User: The target is a tail fiber assembly protein from Herbaspirillum.

Target sequence: MQTFAIIEKDMVVNIVLSDDTEQLARGLAQGQRAEGLPTDSSVAIGDRYAKGKFISCDRSPAPLALDMEQVLARNKVTYTGLMTIAGMAIEPLKDAAELGQATAEELSALAAWRQYRIDLSRVNLSADPVEWPAEPSATP

Starting nanobody, numbered sequentially along the chain: QVQLVESGGGLVQPGGRLRLSCAASGFRFFFYDMQWYRQSPGTERELVAAIDRVTGETDYGDSVKGRFTISRDNAKTTVYLEMNSLKPEDTATYYCSASYGTRTYWGRGTQVTVSS

Here is the predicted structure of the unmutated complex.
């Protein structure tokens, strides 16, 4: 069992444990890579990785009670932004449906955006990371 | 008709400043991440600045960090780039872009020239 830093755009975005490097590699998102860490490494999320070295800068320290409040505050900003976007997607579609003017495509989009907004309302904002529901396809 | 129209480019001395604007129309601006890119002849287009549609958070290319500021005004459907401490290497055509999912729109560009 070894610790790995998951790196995206030269930034450590996650720290994971694995004993199967092939399974770990298959689980990486596009643009991510994994770098092994020594057993006693102090590398943390937010550190940079450049030229084979981890650089501890521009990151928060290890989690404390205040760190959990910061995680929640950041998630609330994202939540508010996503809820606003969902509302703006829904309202014109809802108007079209109520006036009997909605196309089949618009009715399908309305249903998808409403389901998305319901899923958003049920997100655990205290989780780290939050599992955000996938947005529906954009309407024009 | 989708349109992104950049303006505010021009000739400026090193150390000078410029403000670029990108007026957007024909699409639902609020749903889109907005970016500024730049390109000099014979080079690849590079990201200069981006602003996130969800959070409003900004990101910058390393060479402009601390000197350039992106902002957006959703009511005016306009994105801005404030450029300070301009250098000759900032000389380029600057392009506004809007992206959502796999959809990307591009403006036609505005020229910025920084010369002594």
């Amino acid at each position: 069992m070894q610790t790995f830093a998951i790196i995206e755009k030269d930034m450590v975005v996650n720290i994971v444990l694995s004993d199967d490097t092939e399974q770990l590699a298959r689980g990486l998102a596009q643009g991510q890579r994994a770098e092994g860490l020594p057993t006693d490494s102090s590398v943390a999320i937010g550190d940079r990785y450049a030229k084979g070295k981890f650089i501890s800068c521009d990151r928060s320290p290890a989690p404390l009670a205040l760190d959990m409040e910061q995680v929640l505050a950041r998630n609330k900003v994202t939540y508010t932004g996503l809820m606003t976007i969902a509302g703006m997607a829904i309202e014109p579609l809802k108007d079209a449906a109520e006036l009997g003017q909605a196309t089949a495509e618009e009715l399908s989009a309305l249903a998808a955006w409403r389901q998305y907004r319901i899923d958003l309302s049920r997100v655990n904002l205290s989780a780290d990371p939050v599992e955000w529901p996938a947005e529906p396809s954009a309407t024009p | 008709q989708v349109q992104l129209v950049e303006s505010g480019g021009g000739l400026v001395q090193p150390g000078g400043r410029l403000r670029l604007s990108c007026a957007a129309s024909g699409f639902r601006f609020f749903f889109y991440d907005m970016q500024w890119y730049r390109q000099s002849p014979g080079t690849e287009r590079e990201l200069v600045a981006a602003i996130d549609r969800v959070t409003g958070e900004t990101d910058y290319g390393d060479s402009v960090k601390g000197r350039f500021t992106i902002s957006r005004d959703n009511a005016k459907t306009t994105v801005y780039l404030e450029m300070n401490s301009l250098k000759p290497e900032d000389t380029a055509t600057y392009y506004c872009s809007a992206s959502y999912g796999t959809r990307t729109y591009w403006g036609r560009g505005t020229q910025v020239t920084v010369s002594s």

Model: All structures and binding effects here are computed predictions, not laboratory measurements.

User: If the Phe30Ile/Phe31Leu/Arg53Lys/Tyr100Arg mutant were built, would it outbind the starting nanobody?

Model: Probably not; it would fall far short. Originally, the CDR1 phenylalanines rest against the target's helical Ile85 and Met88, while target Glu135 takes a salt bridge from CDR2's Arg53 and a hydrogen bond from CDR3's Tyr100. The mutant has no reliable placement, perhaps because smaller side chains cover that hydrophobic patch poorly.

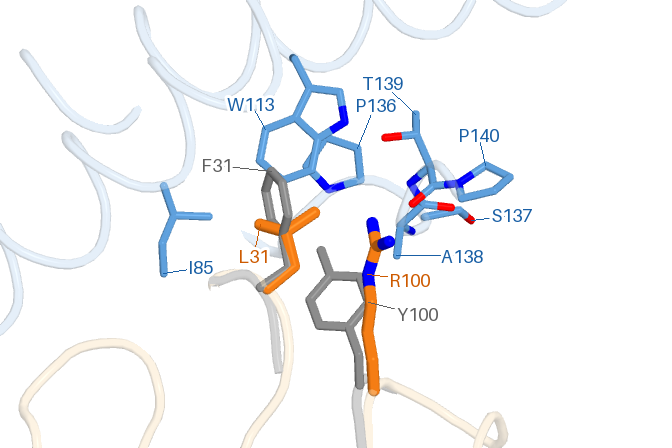
Tyr100Arg and Phe31Leu near target Ile85, Trp113 and Pro136, with old side chains gray, new ones orange and target residues blue. Dashes in these pictures mark polar contacts in a single prediction; the discussion ignores those that don't recur across predictions.

User: Say whether Arg28Gly/Phe30His/Tyr100Gln/Arg103Gln raises binding.

Model: It doesn't; predicted binding drops sharply, leaving the pose uncertain. Binder Arg28 loses the side chain that hydrogen-bonds to the backbone of target Met88, and His30 brings polarity to a nonpolar surface. Either may matter more than replacing binder Arg103, which only grazes the target.

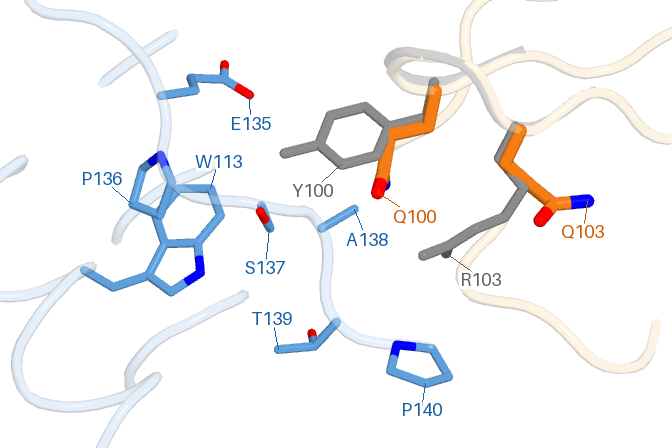
Tyr100Gln and Arg103Gln near target Glu135, Thr139 and Pro140.

User: Does Phe30Tyr/Arg53Asn/Tyr100Lys/Arg103Met strengthen binding?

Model: No, modelled binding gets much weaker, with no dependable pose. Neutral Asn53 cannot keep the binder's salt bridge to target Glu135, a plausible cost, though any of the four mutations could contribute.

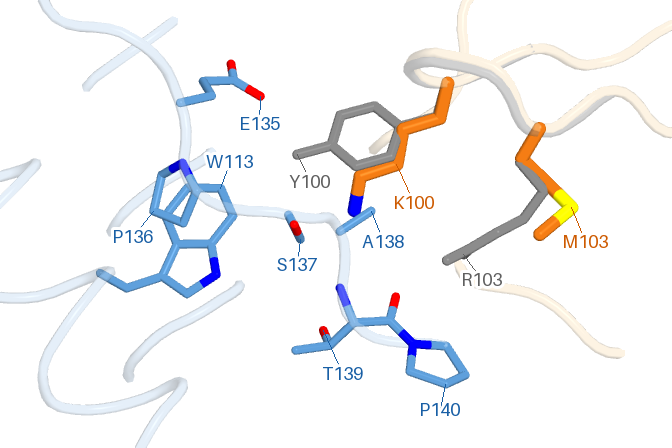
Tyr100Lys and Arg103Met near target Trp113, Glu135 and Pro140.

User: Would Met34Leu/Tyr100Arg, once built, beat the starting nanobody?

Model: Most likely, yes, and it becomes the best design so far. Where binder Tyr100 offers target Glu135 a hydrogen bond, Arg100 forms a salt bridge and also hydrogen-bonds to the backbone of target Pro136. That charge pairing probably explains the gain, since binder position 34 makes no steady contact either way, but neither mutation is tested alone.

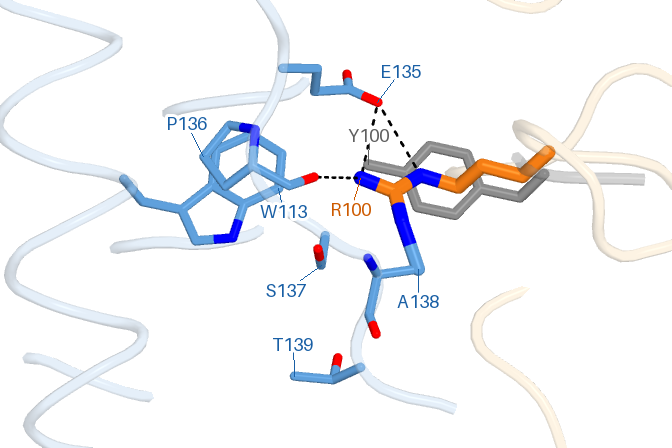
Tyr100Arg near target Glu135, Pro136 and Ser137.

User: Say whether adding Arg28Lys/Phe31Leu/Thr55Gly/Gly56Phe raises binding.

Model: It doesn't; predicted binding is flat, so these mutations aren't kept. The pose shifts, and binder residue 31 trades target Ile85, Met88 and Ala89 for Trp113 and Pro140. In CDR2, Phe56 gains target Arg74 and Val77, while Gly55 lets go of target Val77 and Val54 of target Thr78. Gains and losses may cancel.

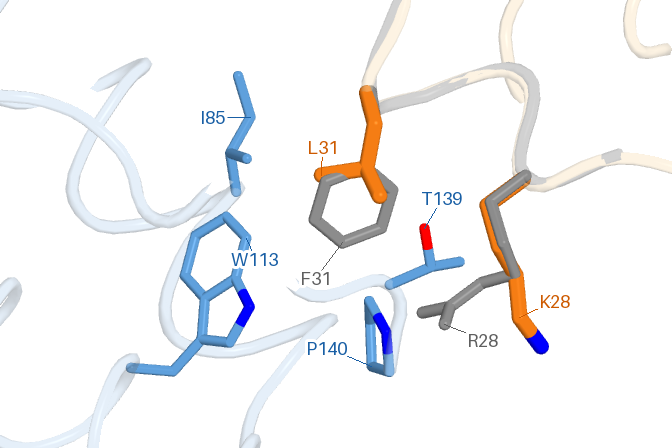
Phe31Leu and Arg28Lys near target Ile85, Trp113 and Pro140.

User: Does Arg53Phe/Glu57Gln strengthen binding?

Model: No, computed binding is far weaker, and no clear pose emerges. Binder Arg53 both lies against target Ile85 and pairs with target Glu135; phenylalanine offers nonpolar bulk but no charge. Binder Glu57 has no steady contact, making the arginine the likelier loss.

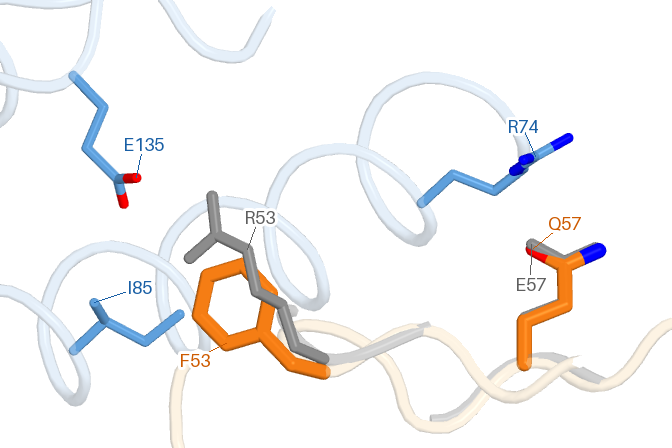
Arg53Phe and Glu57Gln near target Arg74, Ile85 and Glu135.

User: Assuming Arg28Leu/Tyr32Ser/Val54Leu/Thr55Tyr were built, would it outbind the best design so far?

Model: Probably not; it would trail badly. Binder Val54 nestles against target Thr78, Gly81, Leu82 and Ile85, with neighboring Thr55 on target Val77. Larger side chains may crowd this helix, though the mutant's placement is too uncertain to show it.

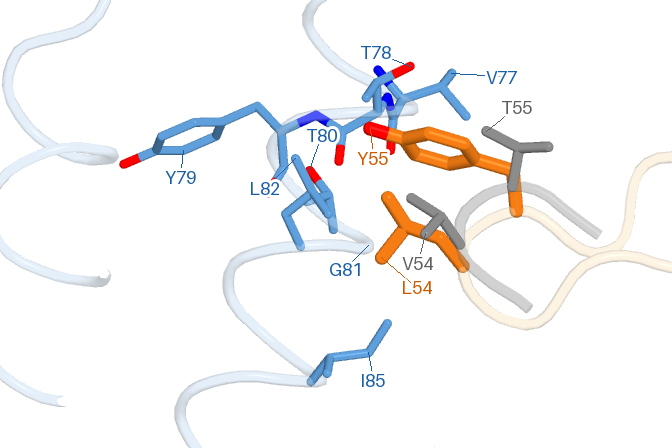
Val54Leu and Thr55Tyr near target Val77, Gly81 and Leu82.

User: Say whether Tyr32Phe/Ser99Glu/Gly101Met/Arg103Thr raises binding.

Model: It does in the prediction, and all four carry forward. Binder Gly101 has no steady contact, whereas methionine's long, flexible side chain lies against target Glu135 and Ser137. The other three new residues make no lasting target contact, so this added packing is the likeliest cause, although it isn't isolated.

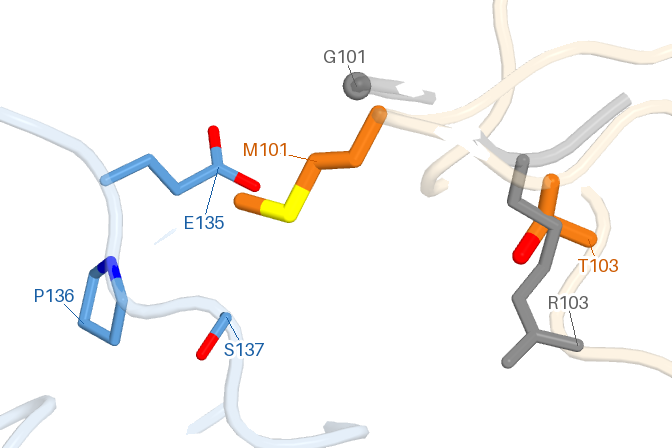
Gly101Met and Arg103Thr with target Glu135, Pro136 and Ser137.

User: Does Thr55Asp/Met101Ile strengthen binding?

Model: No, expected binding weakens greatly, and the pose is unresolved. Binder Asp55 would put a charge beside the target's nonpolar Val77, and branched Ile101 may lack methionine's reach toward target Glu135 and Ser137.

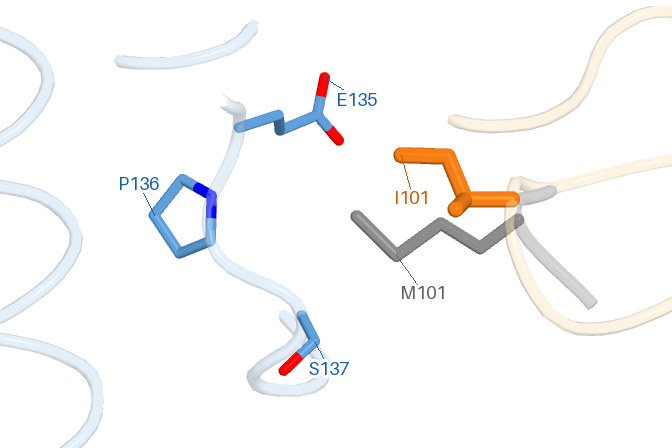
Met101Ile near target Glu135, Pro136 and Ser137.

User: Would an Arg28Lys/Phe31Leu mutant outbind the best design so far?

Model: Most likely, yes, and both mutations are kept. Binder residue 31 leaves target Ile85, Met88, Ala89 and Pro140 for Trp113 and Thr139, while binder Phe30 swaps target Thr84 for Ala89. Binder residue 28 gives up a hydrogen bond to the backbone of target Pro140 and merely brushes the target's end. Leucine may fit well against the tryptophan ring, but context seems to matter: the same pair brings no gain alongside Thr55Gly/Gly56Phe in the earlier design.

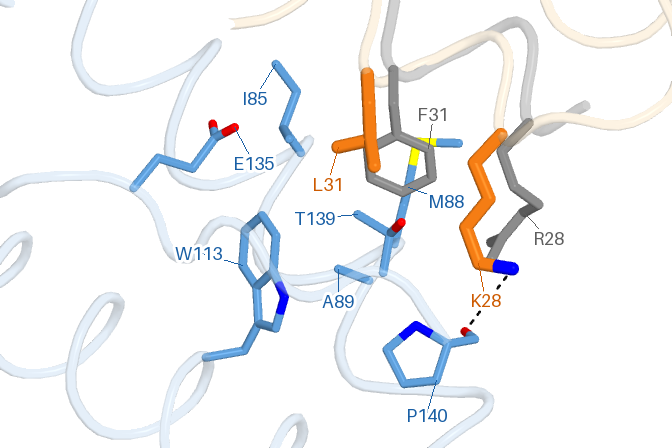
Phe31Leu and Arg28Lys near target Met88, Trp113, Thr139 and Pro140.

User: Say whether Phe30Val/Met101His raises binding.

Model: It doesn't; it lowers predicted binding steeply. Binder Phe30 spans target Ile85, Met88 and Ala89, but valine reaches only Met88. Binder His101 just skims target Glu135, losing methionine's packing, and as the pose shifts, binder Leu31 loses target Thr139. Thinner packing in both loops probably accounts for the drop.

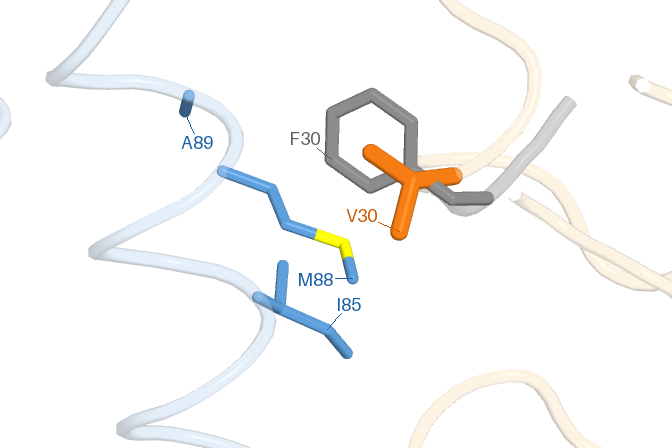
Phe30Val near target Ile85, Met88 and Ala89.

User: Does Lys28Ile/Val54Ala/Thr55Asp/Arg100Lys strengthen binding?

Model: No, modelled binding is much weaker, without a trustworthy pose. Binder Arg100 pairs with target Glu135 and hydrogen-bonds to the target backbone at Pro136 and Ser137. Lysine keeps the charge but may not bridge all three as arginine's broad tip does. The CDR2 mutations could also loosen contact with the target helix.

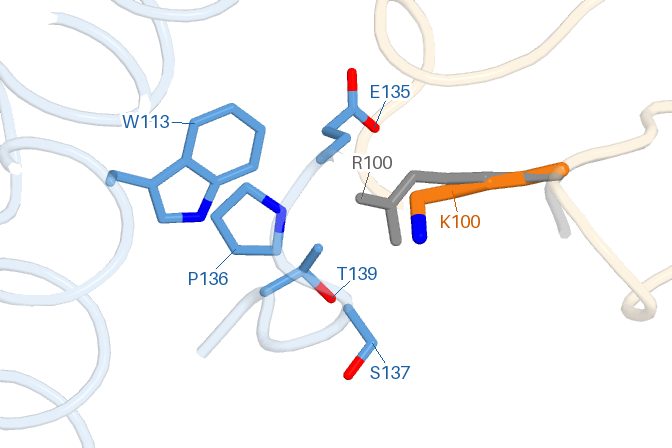
Arg100Lys near target Glu135, Pro136 and Ser137.

User: If Thr55Gly/Met101Gly were built, would it beat the best design so far?

Model: Probably not; it would fall far behind, with no settled pose. Glycines remove the side chains touching target Val77, Glu135 and Ser137, and may make both binder loops floppier. Each appears in an earlier design that still docks, so lost contacts alone may not explain so large a drop.

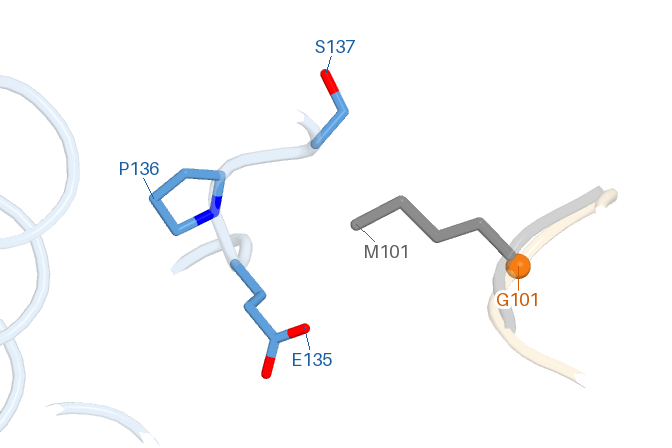
Met101Gly near target Glu135, Pro136 and Ser137.

User: Say whether Arg53Asp/Met101Asn raises binding.

Model: It doesn't; computed binding falls heavily, and the mutant cannot be placed reliably. Both original residues contact target Glu135. Aspartate probably turns attraction into repulsion, while short, polar asparagine may forfeit methionine's packing.

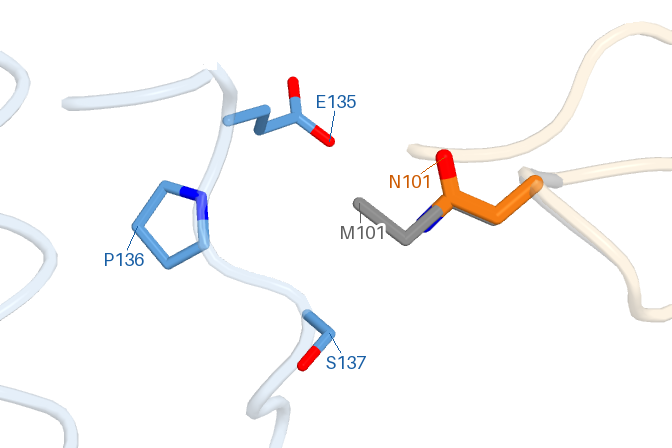
Met101Asn near target Glu135, Pro136 and Ser137.

User: Does Val54Leu/Arg100Ala strengthen binding?

Model: No, predicted binding gets far weaker, and the pose is unclear. Alanine cannot make binder Arg100's salt bridge or side-chain hydrogen bonds, and leucine may be too long for valine's spot over target Gly81.

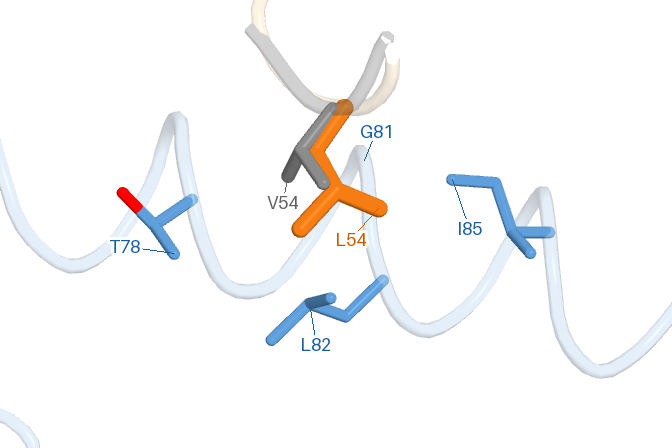
Val54Leu near target Thr78, Gly81, Leu82 and Ile85.

User: Would Phe30Lys/Arg100Ile, if built, outbind the best design so far?

Model: Probably not; it would lose by a wide margin. No convincing pose emerges, but the chemistry looks mismatched twice: charged lysine replaces the ring on target Ile85 and Met88, and nonpolar isoleucine replaces a charged partner of target Glu135.

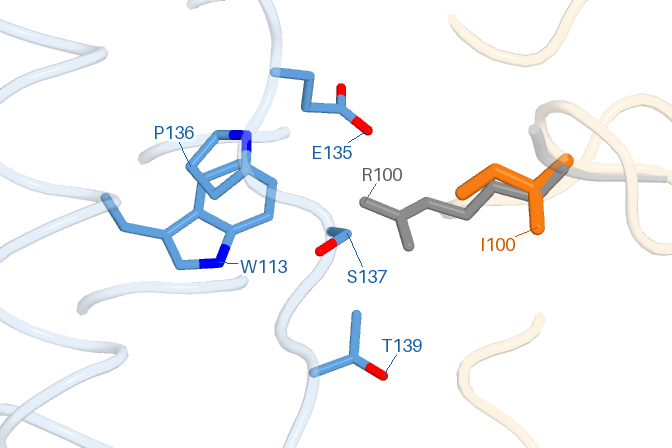
Arg100Ile near target Trp113, Glu135 and Pro136.

User: Say whether Val54Tyr/Arg100Met raises binding.

Model: It doesn't; expected binding is much lower, with the placement in doubt. Methionine has much of arginine's length but no charge or hydrogen-bond donors for the target's Glu135 loop. Tyrosine probably overfills binder Val54's place on the target helix.

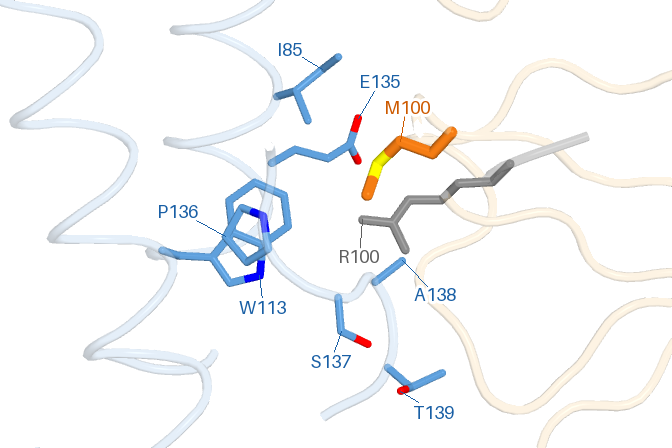
Arg100Met near target Glu135, Pro136 and Ser137.

User: Which design comes out best overall?

Model: The one carrying Arg28Lys/Phe31Leu/Tyr32Phe/Met34Leu/Ser99Glu/Tyr100Arg/Gly101Met/Arg103Thr. It is predicted to bind far better than the starting nanobody, with a confidently modelled interface.

Its sequence: QVQLVESGGGLVQPGGRLRLSCAASGFKFFLFDLQWYRQSPGTERELVAAIDRVTGETDYGDSVKGRFTISRDNAKTTVYLEMNSLKPEDTATYYCSAERMTTTYWGRGTQVTVSS

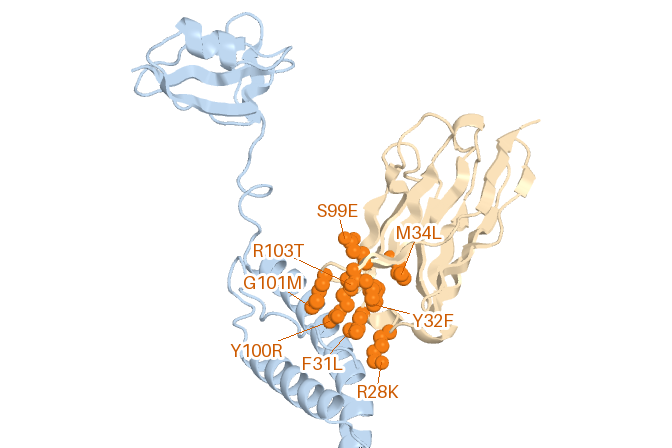
The whole final complex, with the target pale blue, the binder pale orange and side chains that differ from the start as orange spheres.

User: What does this target want from a binder?

Model: The predictions favor nonpolar packing on its helices and positive charge at its Glu135 loop. On the helices, that means binder Phe30 across target Ile85, Met88 and Ala89; a leucine at binder position 31 against target Trp113; compact Val54 over target Thr78, Gly81 and Leu82; and small, uncharged Thr55 on target Val77. At the loop, binder Arg53 and Arg100 both pair with target Glu135, Arg100 also hydrogen-bonds to the target backbone, and the binder's flexible Met101 packs alongside.

The predictions disfavor replacing binder Phe30 or either arginine, even with lysine, as well as resizing Val54, putting aspartate at 55 or replacing Met101 with shorter side chains. Every mutant combines several mutations, so these preferences at individual positions remain inferences.